Student: How can an antibody grip a helical surface where greasy methionines, valines and aromatic rings lie among polar and charged side chains? That is the problem posed by this DUF3227 domain-containing protein from a Candidatus Bathyarchaeota archaeon.

The target is: MNFIPVKEEEKAVILDKLRETFREVIASSMGSSVCEVVDFYFRMNLGKEPYEALWDNPPAFFDILQRVFGSGTEIFVRLLVDGINRKYGLRYDAEVFMKLMGDKNEESKTRFREILRRIFGSRNLEVK

The starting Fv, with heavy and light chains each numbered sequentially, is: VH: EVQLVESGGGLIQPGGSLRLSCAASGLTISKNEMHWVRQAPGKGLEWVSVLGIAGIPYYADSVKGRFTISRNNSKNTLYLQMNSLRAEDTAIYYCARGFLFDFDSWGQGTLVTVSS VL: DIQMTQSPSSVSASVGDRVTITCRASQGIYKFLAWYQQKPGKAPQLLIYAASTLQSGVPPRFSGSGSGTDFTLTITSLQPEDFASYYCQQLSSSGQYTFGGGTKVEIK

Co-folded model of the target and the binder:
């Protein structure tokens, strides 16, 4: 499936939902102070919020996660995917997320964005 | 081998200004998060400031508005501009490289004494 | 901001002794805690990061443990070169790097 450009309104909804999900997962698994530290580290080193970095450049986001969590990165991604699955009634595989985030090619980025769009996209605007 | 060499310390009166330098070799300042950490004589360590890879600065509350961290990439040098100095700013100032949540390389420090 | 409470402030010990130093964070910091050694007149050196991972070149008699709010540095057989000051450190949610007050390990 080829990448389809996301309208600014849909992107804003996707990023807002990503932000909510990220913060919930980090706060529940590691504590709310860790949530702010992760945000700080992304802002300091990429000039972006974590959710924005994930949308713009999944490999750069993944690299920062590895710097923050080290060997615990796989567990963290699994917690994120489990959180998404519970919140939205889905069954995504964390290994697929890790592969798509880690691959440094346009096809993987396009597929990853389509997954995010499917999870958080315009279909969910009605539940606002 | 990573080496960080601080300079520019000295004796200054309260209200004065001083600029510290940290020359780096074995690492590229613009590709690393760089910190200033200070230690008052006989006291513990106190973080002062960081300049992230993206060039975004952050400061300890105790120095916010008075100190400015910056770098010159062509000289591979980190700076700390210290204004409106106070007696409690008296310390050895260390330059350090940050990695994740810690400081894995340190200079030997330069002494700043703020006294009438 | 997160406060770091380090204890004891000093300890007198003999070569071969076991020394335990503690740090408590006012809020949970998961495993994001580092330990530093500082010998008199020298810069600090990173000893342990991520609560329990030894920095390259650090002898195995040093160990770190803990998660959340309570952290411990242990030296299992104190050597003459281990007489130094030790500091814990963390990064707070406001972007503030905070050190513990330090522990001076002195020869008995």
């Amino acid at each position: 499936m080829n990448f389809i450009p996301v309208k600014e309104e849909e992107k804003a909804v996707i990023l807002d939902k990503l932000r909510e999900t990220f913060r919930e997962v980090i706060a529940s698994s590691m504590g709310s102070s860790v949530c702010e530290v992760v945000d700080f580290y992304f802002r300091m080193n990429l000039g972006k919020e974590p959710y924005e970095a994930l949308w713009d450049n999944p490999p750069a986001f993944f690299d920062i996660l590895q710097r923050v969590f080290g060997s615990g990165t796989e567990i963290f991604v699994r917690l994120l995917v489990d959180g998404i699955n519970r919140k939205y009634g889905l069954r995504y595989d964390a290994e697929v997320f890790m592969k798509l985030m880690g691959d440094k090619n346009e096809e993987s980025k396009t597929r990853f964005r389509e997954i995010l769009r499917r999870i958080f996209g315009s279909r969910n605007l009605e539940v606002k | 081998e990573v080496q960080l060499v601080e300079s520019g310390g000295g004796l200054i009166q309260p209200g004065g200004s001083l600029r510290l330098s940290c020359a780096a070799s074995g690492l590229t300042i613009s590709k690393n998060e760089m910190h200033w950490v200070r230690q008052a004589p006989g006291k513990g360590l106190e973080w002062v400031s960081v300049l992230g890879i993206a060039g975004i600065p952050y400061y300890a509350d105790s120095v916010k508005g008075r100190f400015t961290i910056s770098r010159n990439n062509s000289k591979n040098t980190l700076y700390l501009q210290m204004n409106s100095l106070r007696a409690e700013d008296t310390a050895i100032y260390y330059c350090a490289r940050g990695f994740l949540f810690d400081f894995d390389s340190w200079g030997q420090g330069t002494l700043v004494t703020v006294s009438s | 901001d997160i406060q770091m409470t380090q204890s004891p402030s000093s300890v007198s010990a003999s070569v071969g002794d076991r020394v335990t130093i503690t740090c408590r964070a006012s809020q949970g910091i998961y495993k994001f805690l580092a330990w530093y050694q500082q010998k008199p007149g020298k810069a600090p050196q990173l000893l342990i990061y991520a609560a329990s991972t030894l920095q390259s070149g650090v002898p195995p008699r040093f160990s770190g443990s803990g998660s959340g709010t309570d952290f411990t540095l242990t030296i299992t057989s104190l050597q003459p070169e281990d007489f130094a000051s030790y500091y814990c450190q963390q990064l707070s949610s406001s972007g503030q790097y905070t050190f513990g007050g330090g522990t001076k390990v002195e020869i008995k």

Tutor: It must cover the nonpolar patches while leaving polar groups with partners or access to water. All structures and binding outcomes here are predictions from a modelled interface, not measurements. We compare each design with the reference, meaning the best so far.

Student: Heavy G52 grazes target M44 and N45. Should I expect heavy G52Q to leave binding intact, or change it?

Tutor: Expect a change for the worse. No reliable pose emerges, so I can only infer that glutamine needs more room than this spot offers. Glycine stays.

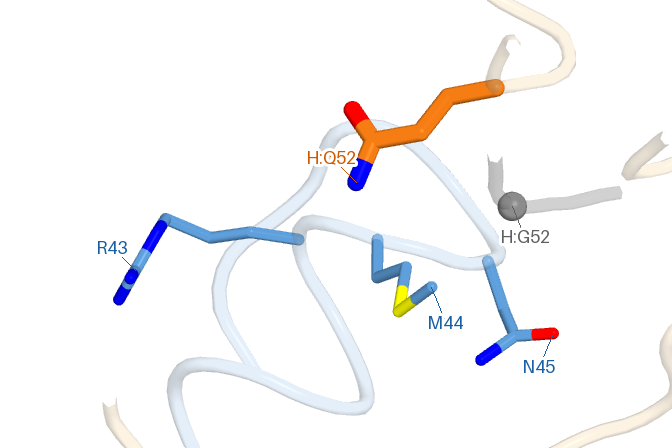
Heavy G52Q near target R43, M44 and N45, with the old side chain gray, the new one orange and target residues blue. These views use one predicted model apiece and draw its polar contacts as dashes; the text goes by what most predictions agree on, which may be fewer bonds.

Student: Heavy I53 hydrogen-bonds through its backbone to target N45. Is heavy I53V tolerated without loss of affinity?

Tutor: No, predicted affinity falls, and we keep isoleucine. The new contacts are uncertain. Valine has the same backbone groups, so isoleucine's extra carbon may help seat the loop.

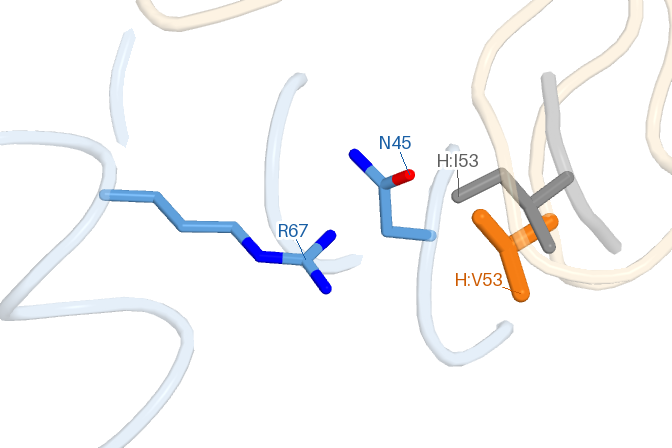
Heavy I53V with target N45 and R67.

Student: Back to heavy G52, at the edge of target M44 and N45. True or false: heavy G52S would favor binding.

Tutor: False; it is predicted to disfavor binding, again without a trustworthy pose. Since even serine loses, the loop may need glycine's flexibility or its lack of a side chain.

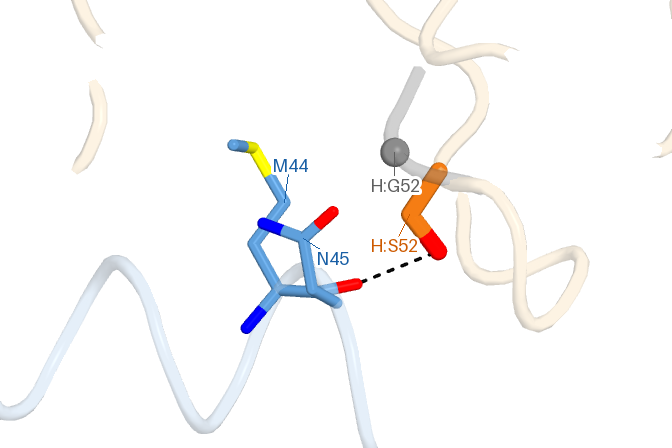
Heavy G52S with target M44 and N45.

Student: Light G95 brushes target F40. What is the predicted binding consequence of light G95Y?

Tutor: Decline. The complex cannot be placed with confidence, but the ring may crowd or reshape light CDR3. The starting design remains the reference.

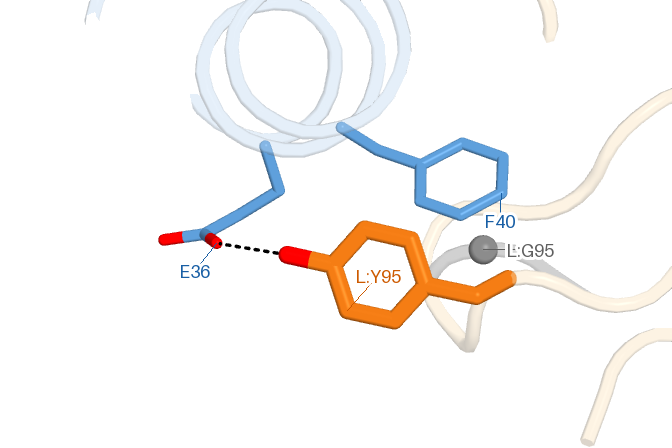
Light G95Y with target E36 and F40.

Student: Light S93 rests against target S33 and E36. Should I expect light S93G to alter binding?

Tutor: Yes, for the better in the prediction, and this becomes the reference. Glycine only skims target E36, V37, F40 and R43, but heavy I53 now nestles against target N45, and light F32 against target V34. Removing the side chain probably lets the whole antibody settle more snugly.

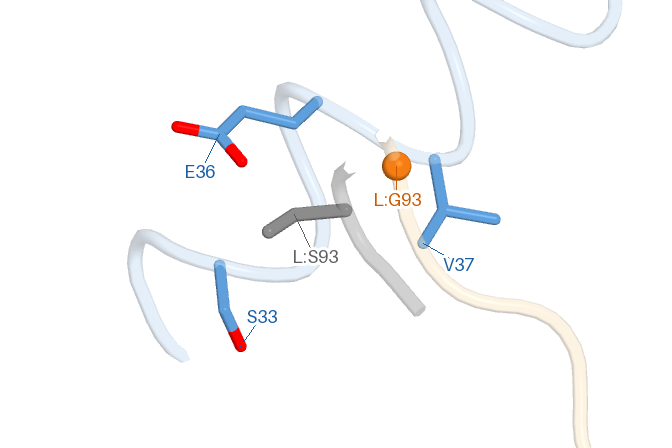
Light S93G with target S33, E36 and V37.

Student: Heavy I29 has no persistent contact with the target. Is heavy I29V tolerated?

Tutor: Yes, with predicted affinity about unchanged. Valine makes no lasting contact either, which probably explains it. The reference keeps isoleucine.

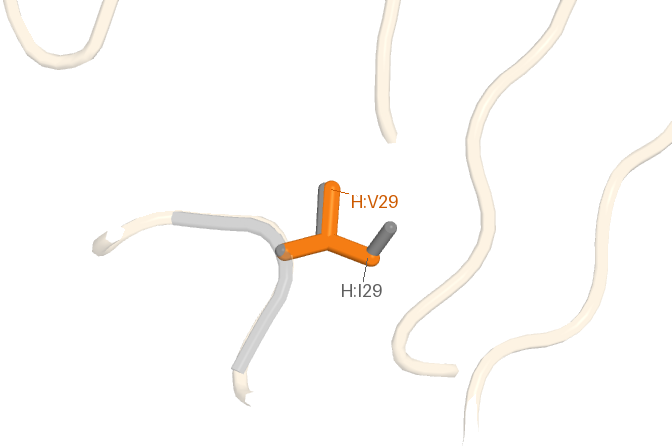
Heavy I29V, with the old binder laid onto the new pose and no target residue close enough to draw.

Student: Light G93 has those faint contacts with target E36, V37, F40 and R43. True or false: light G93L would favor binding.

Tutor: False; predicted binding is far worse, and glycine stays. There is no dependable structure, but leucine plausibly obstructs the fit that glycine allows.

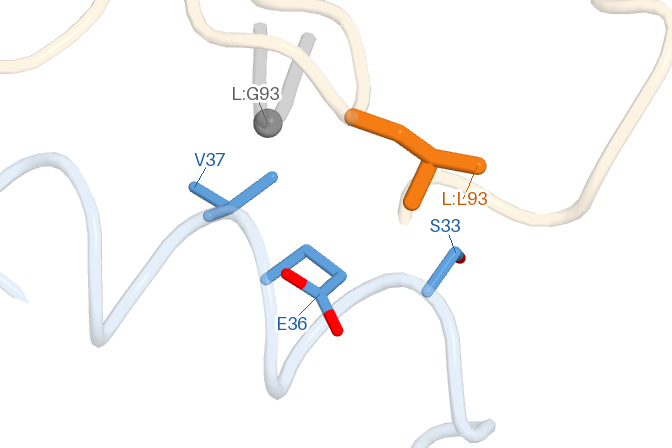
Light G93L with target S33, E36 and V37.

Student: Light Y30 lies against target M30 and V34 in the reference. What is your word for light Y30N?

Tutor: Decline, and a large one in predicted binding. The pose is unresolved, but a small polar amide is probably a poor replacement for a broad ring covering methionine and valine. We keep tyrosine.

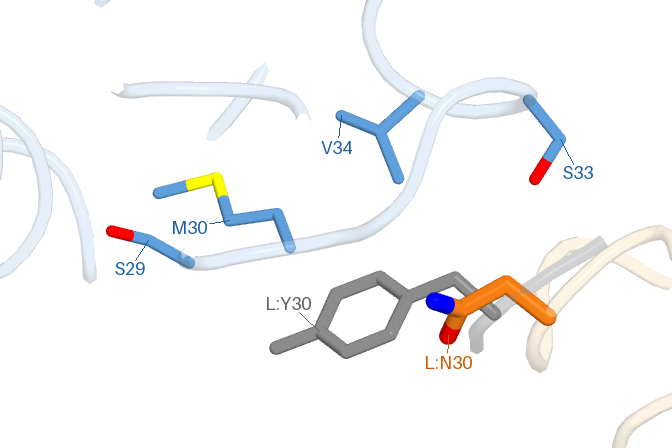
Light Y30N with target S29, M30, S33 and V34.

Student: Should I expect light G93F, at the glycine skimming target E36, V37, F40 and R43, to leave binding intact?

Tutor: No, expect it to worsen, with no clear pose. Glycine outperforms serine, leucine and phenylalanine, suggesting tight space or a backbone shape that suits it. Size alone cannot be the explanation, since leucine fares worse than the larger phenylalanine.

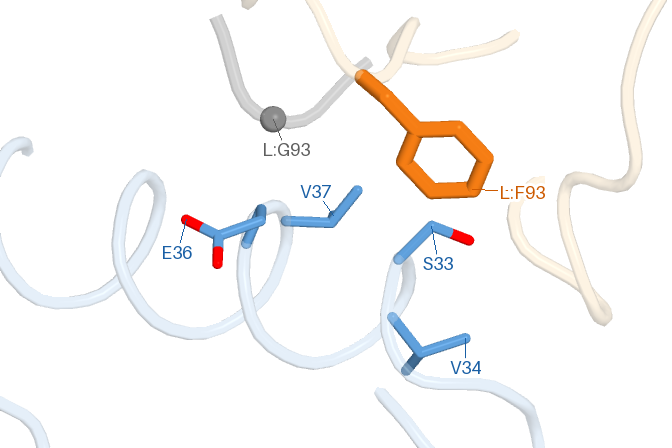
Light G93F with target S33, V34, E36 and V37.

Student: Light L91 presses against target V37 and F40. Is light L91F tolerated without loss of affinity?

Tutor: No, computed affinity drops, so leucine stays. The new arrangement is uncertain. Both residues are hydrophobic, so the likely trouble is fitting a rigid ring where a smaller, branched chain sits.

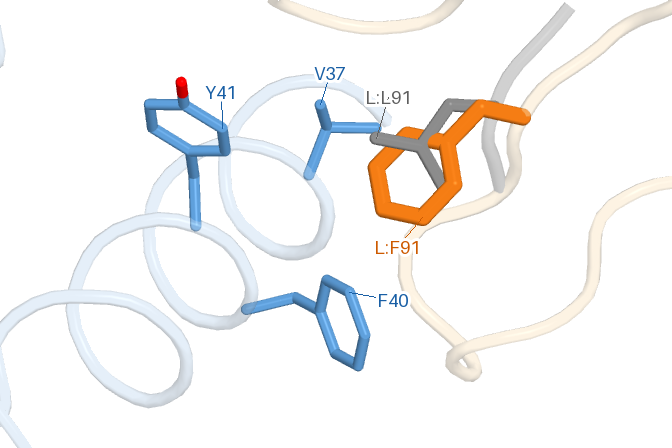
Light L91F with target V37, F40 and Y41.

Student: True or false: light G95L, replacing the glycine that brushes target F40, would favor binding.

Tutor: False; modelled binding weakens. Leucine does sit against target F40, and heavy A54 gains a backbone-to-backbone hydrogen bond with target M44. However, heavy E33 loses its hydrogen bond and packing with target Y41, and light Y30 loses target V34. Bulk here, whether leucine or tyrosine, may shift the antibody at the expense of other contacts. We keep glycine.

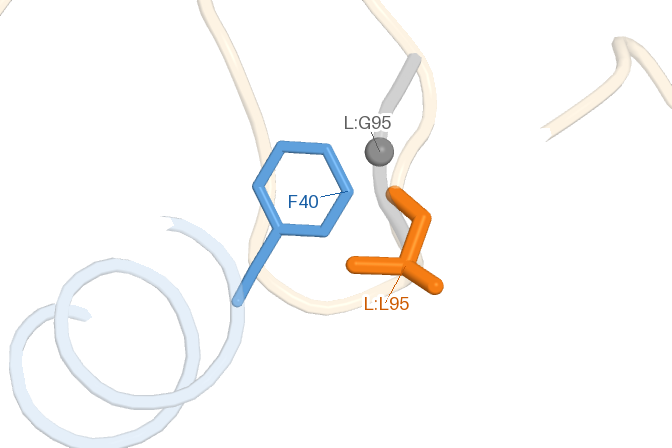
Light G95L with target F40.

Student: Heavy L100 leans on target R67 and V68. A verdict on heavy L100A?

Tutor: Improvement, and a large one in predicted binding. It joins light S93G in the reference. The old packing gives way to a hydrogen bond from alanine's backbone to target Y41. Leucine has the same backbone groups, so its bulk probably keeps heavy CDR3 from reaching that partner.

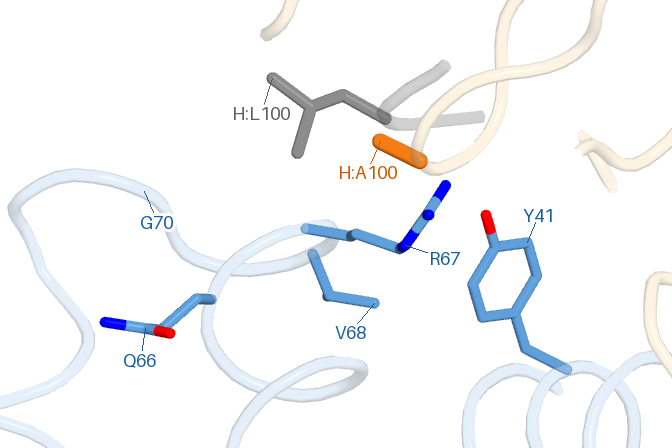
Heavy L100A with target Y41, Q66, R67, V68 and G70.

Student: Heavy I29 still lacks a stable target contact. Should I expect heavy I29V to change binding in this reference?

Tutor: Expect it to leave binding essentially intact. Valine again makes no consistent contact, and the substitution is not carried forward.

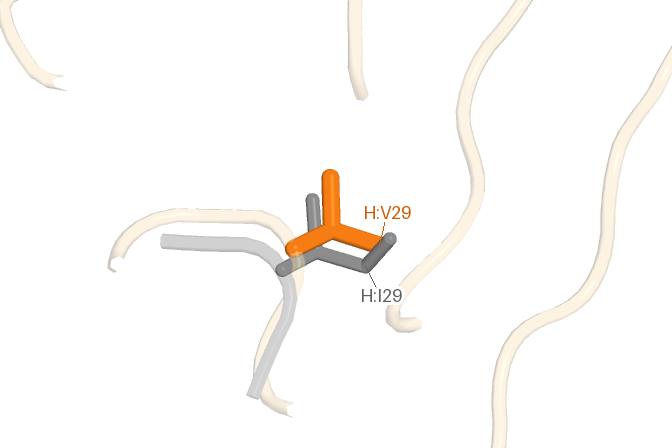
Heavy I29V, with no target residue near enough to draw.

Student: Light I29 has no regular contact with the target either. Is light I29L tolerated?

Tutor: Yes, with computed affinity about the same. Leucine just reaches target V34, apparently too lightly to matter. The reference stands.

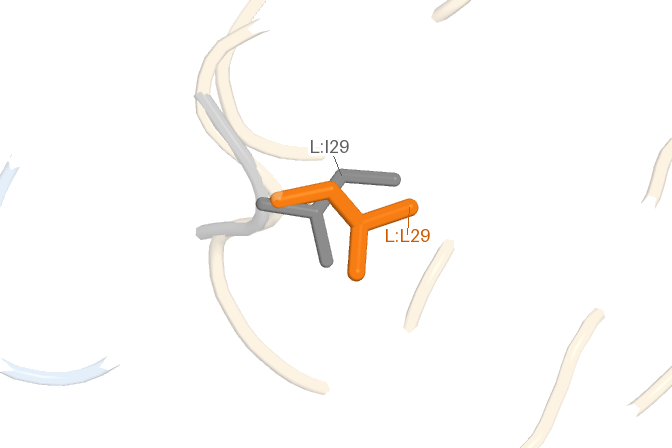
Light I29L, with no target residue within drawing range.

Student: Heavy F99 lies against target R67. True or false: heavy F99Y would favor binding.

Tutor: False; predicted binding is about unaffected. Tyrosine keeps that contact, suggesting that the shared ring does the work and the hydroxyl adds little. Phenylalanine stays.

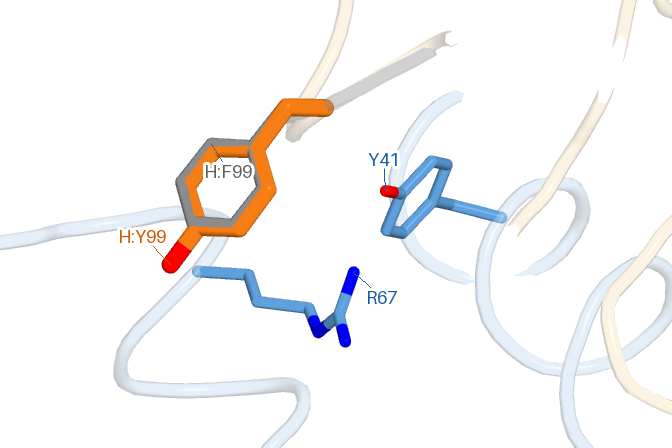
Heavy F99Y with target Y41 and R67.

Student: Which design is best overall?

Tutor: Light S93G/heavy L100A. It is predicted to bind far better than the start, though confidence in its interface is only moderate.

Its sequence is: VH: EVQLVESGGGLIQPGGSLRLSCAASGLTISKNEMHWVRQAPGKGLEWVSVLGIAGIPYYADSVKGRFTISRNNSKNTLYLQMNSLRAEDTAIYYCARGFAFDFDSWGQGTLVTVSS VL: DIQMTQSPSSVSASVGDRVTITCRASQGIYKFLAWYQQKPGKAPQLLIYAASTLQSGVPPRFSGSGSGTDFTLTITSLQPEDFASYYCQQLSGSGQYTFGGGTKVEIK

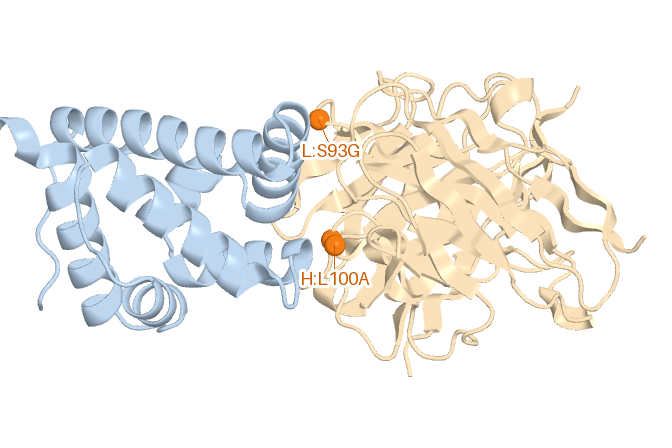
The whole final complex, with the target pale blue, the binder pale orange and side chains that differ from the start as orange spheres.

Student: So what does this target want from a binder?

Tutor: The predictions favor well-fitted hydrophobic cover. Light Y30 covers target M30, light F32 meets target V34 and V68, and light L91 meets target V37 and F40. Heavy F101 spans target V37, Y41 and V68, while heavy V50 and Y58 share target M44. Either phenylalanine or tyrosine serves at heavy 99, against target R67.

Hydrogen bonds converge on target Y41 and N45. Heavy E33 reaches both, the backbone of heavy A100 reaches the tyrosine, and those of heavy I53 and A54 reach the asparagine. Several of these interface positions are never varied, so their roles rest on the modelled structure alone.

The predictions also favor small residues beside these contacts: glycine at heavy 52, light 93 and light 95, and alanine over leucine at heavy 100. They argue against enlarging those glycines, shortening heavy I53 to valine, putting phenylalanine at light 91, or trading the ring of light Y30 for a small polar group.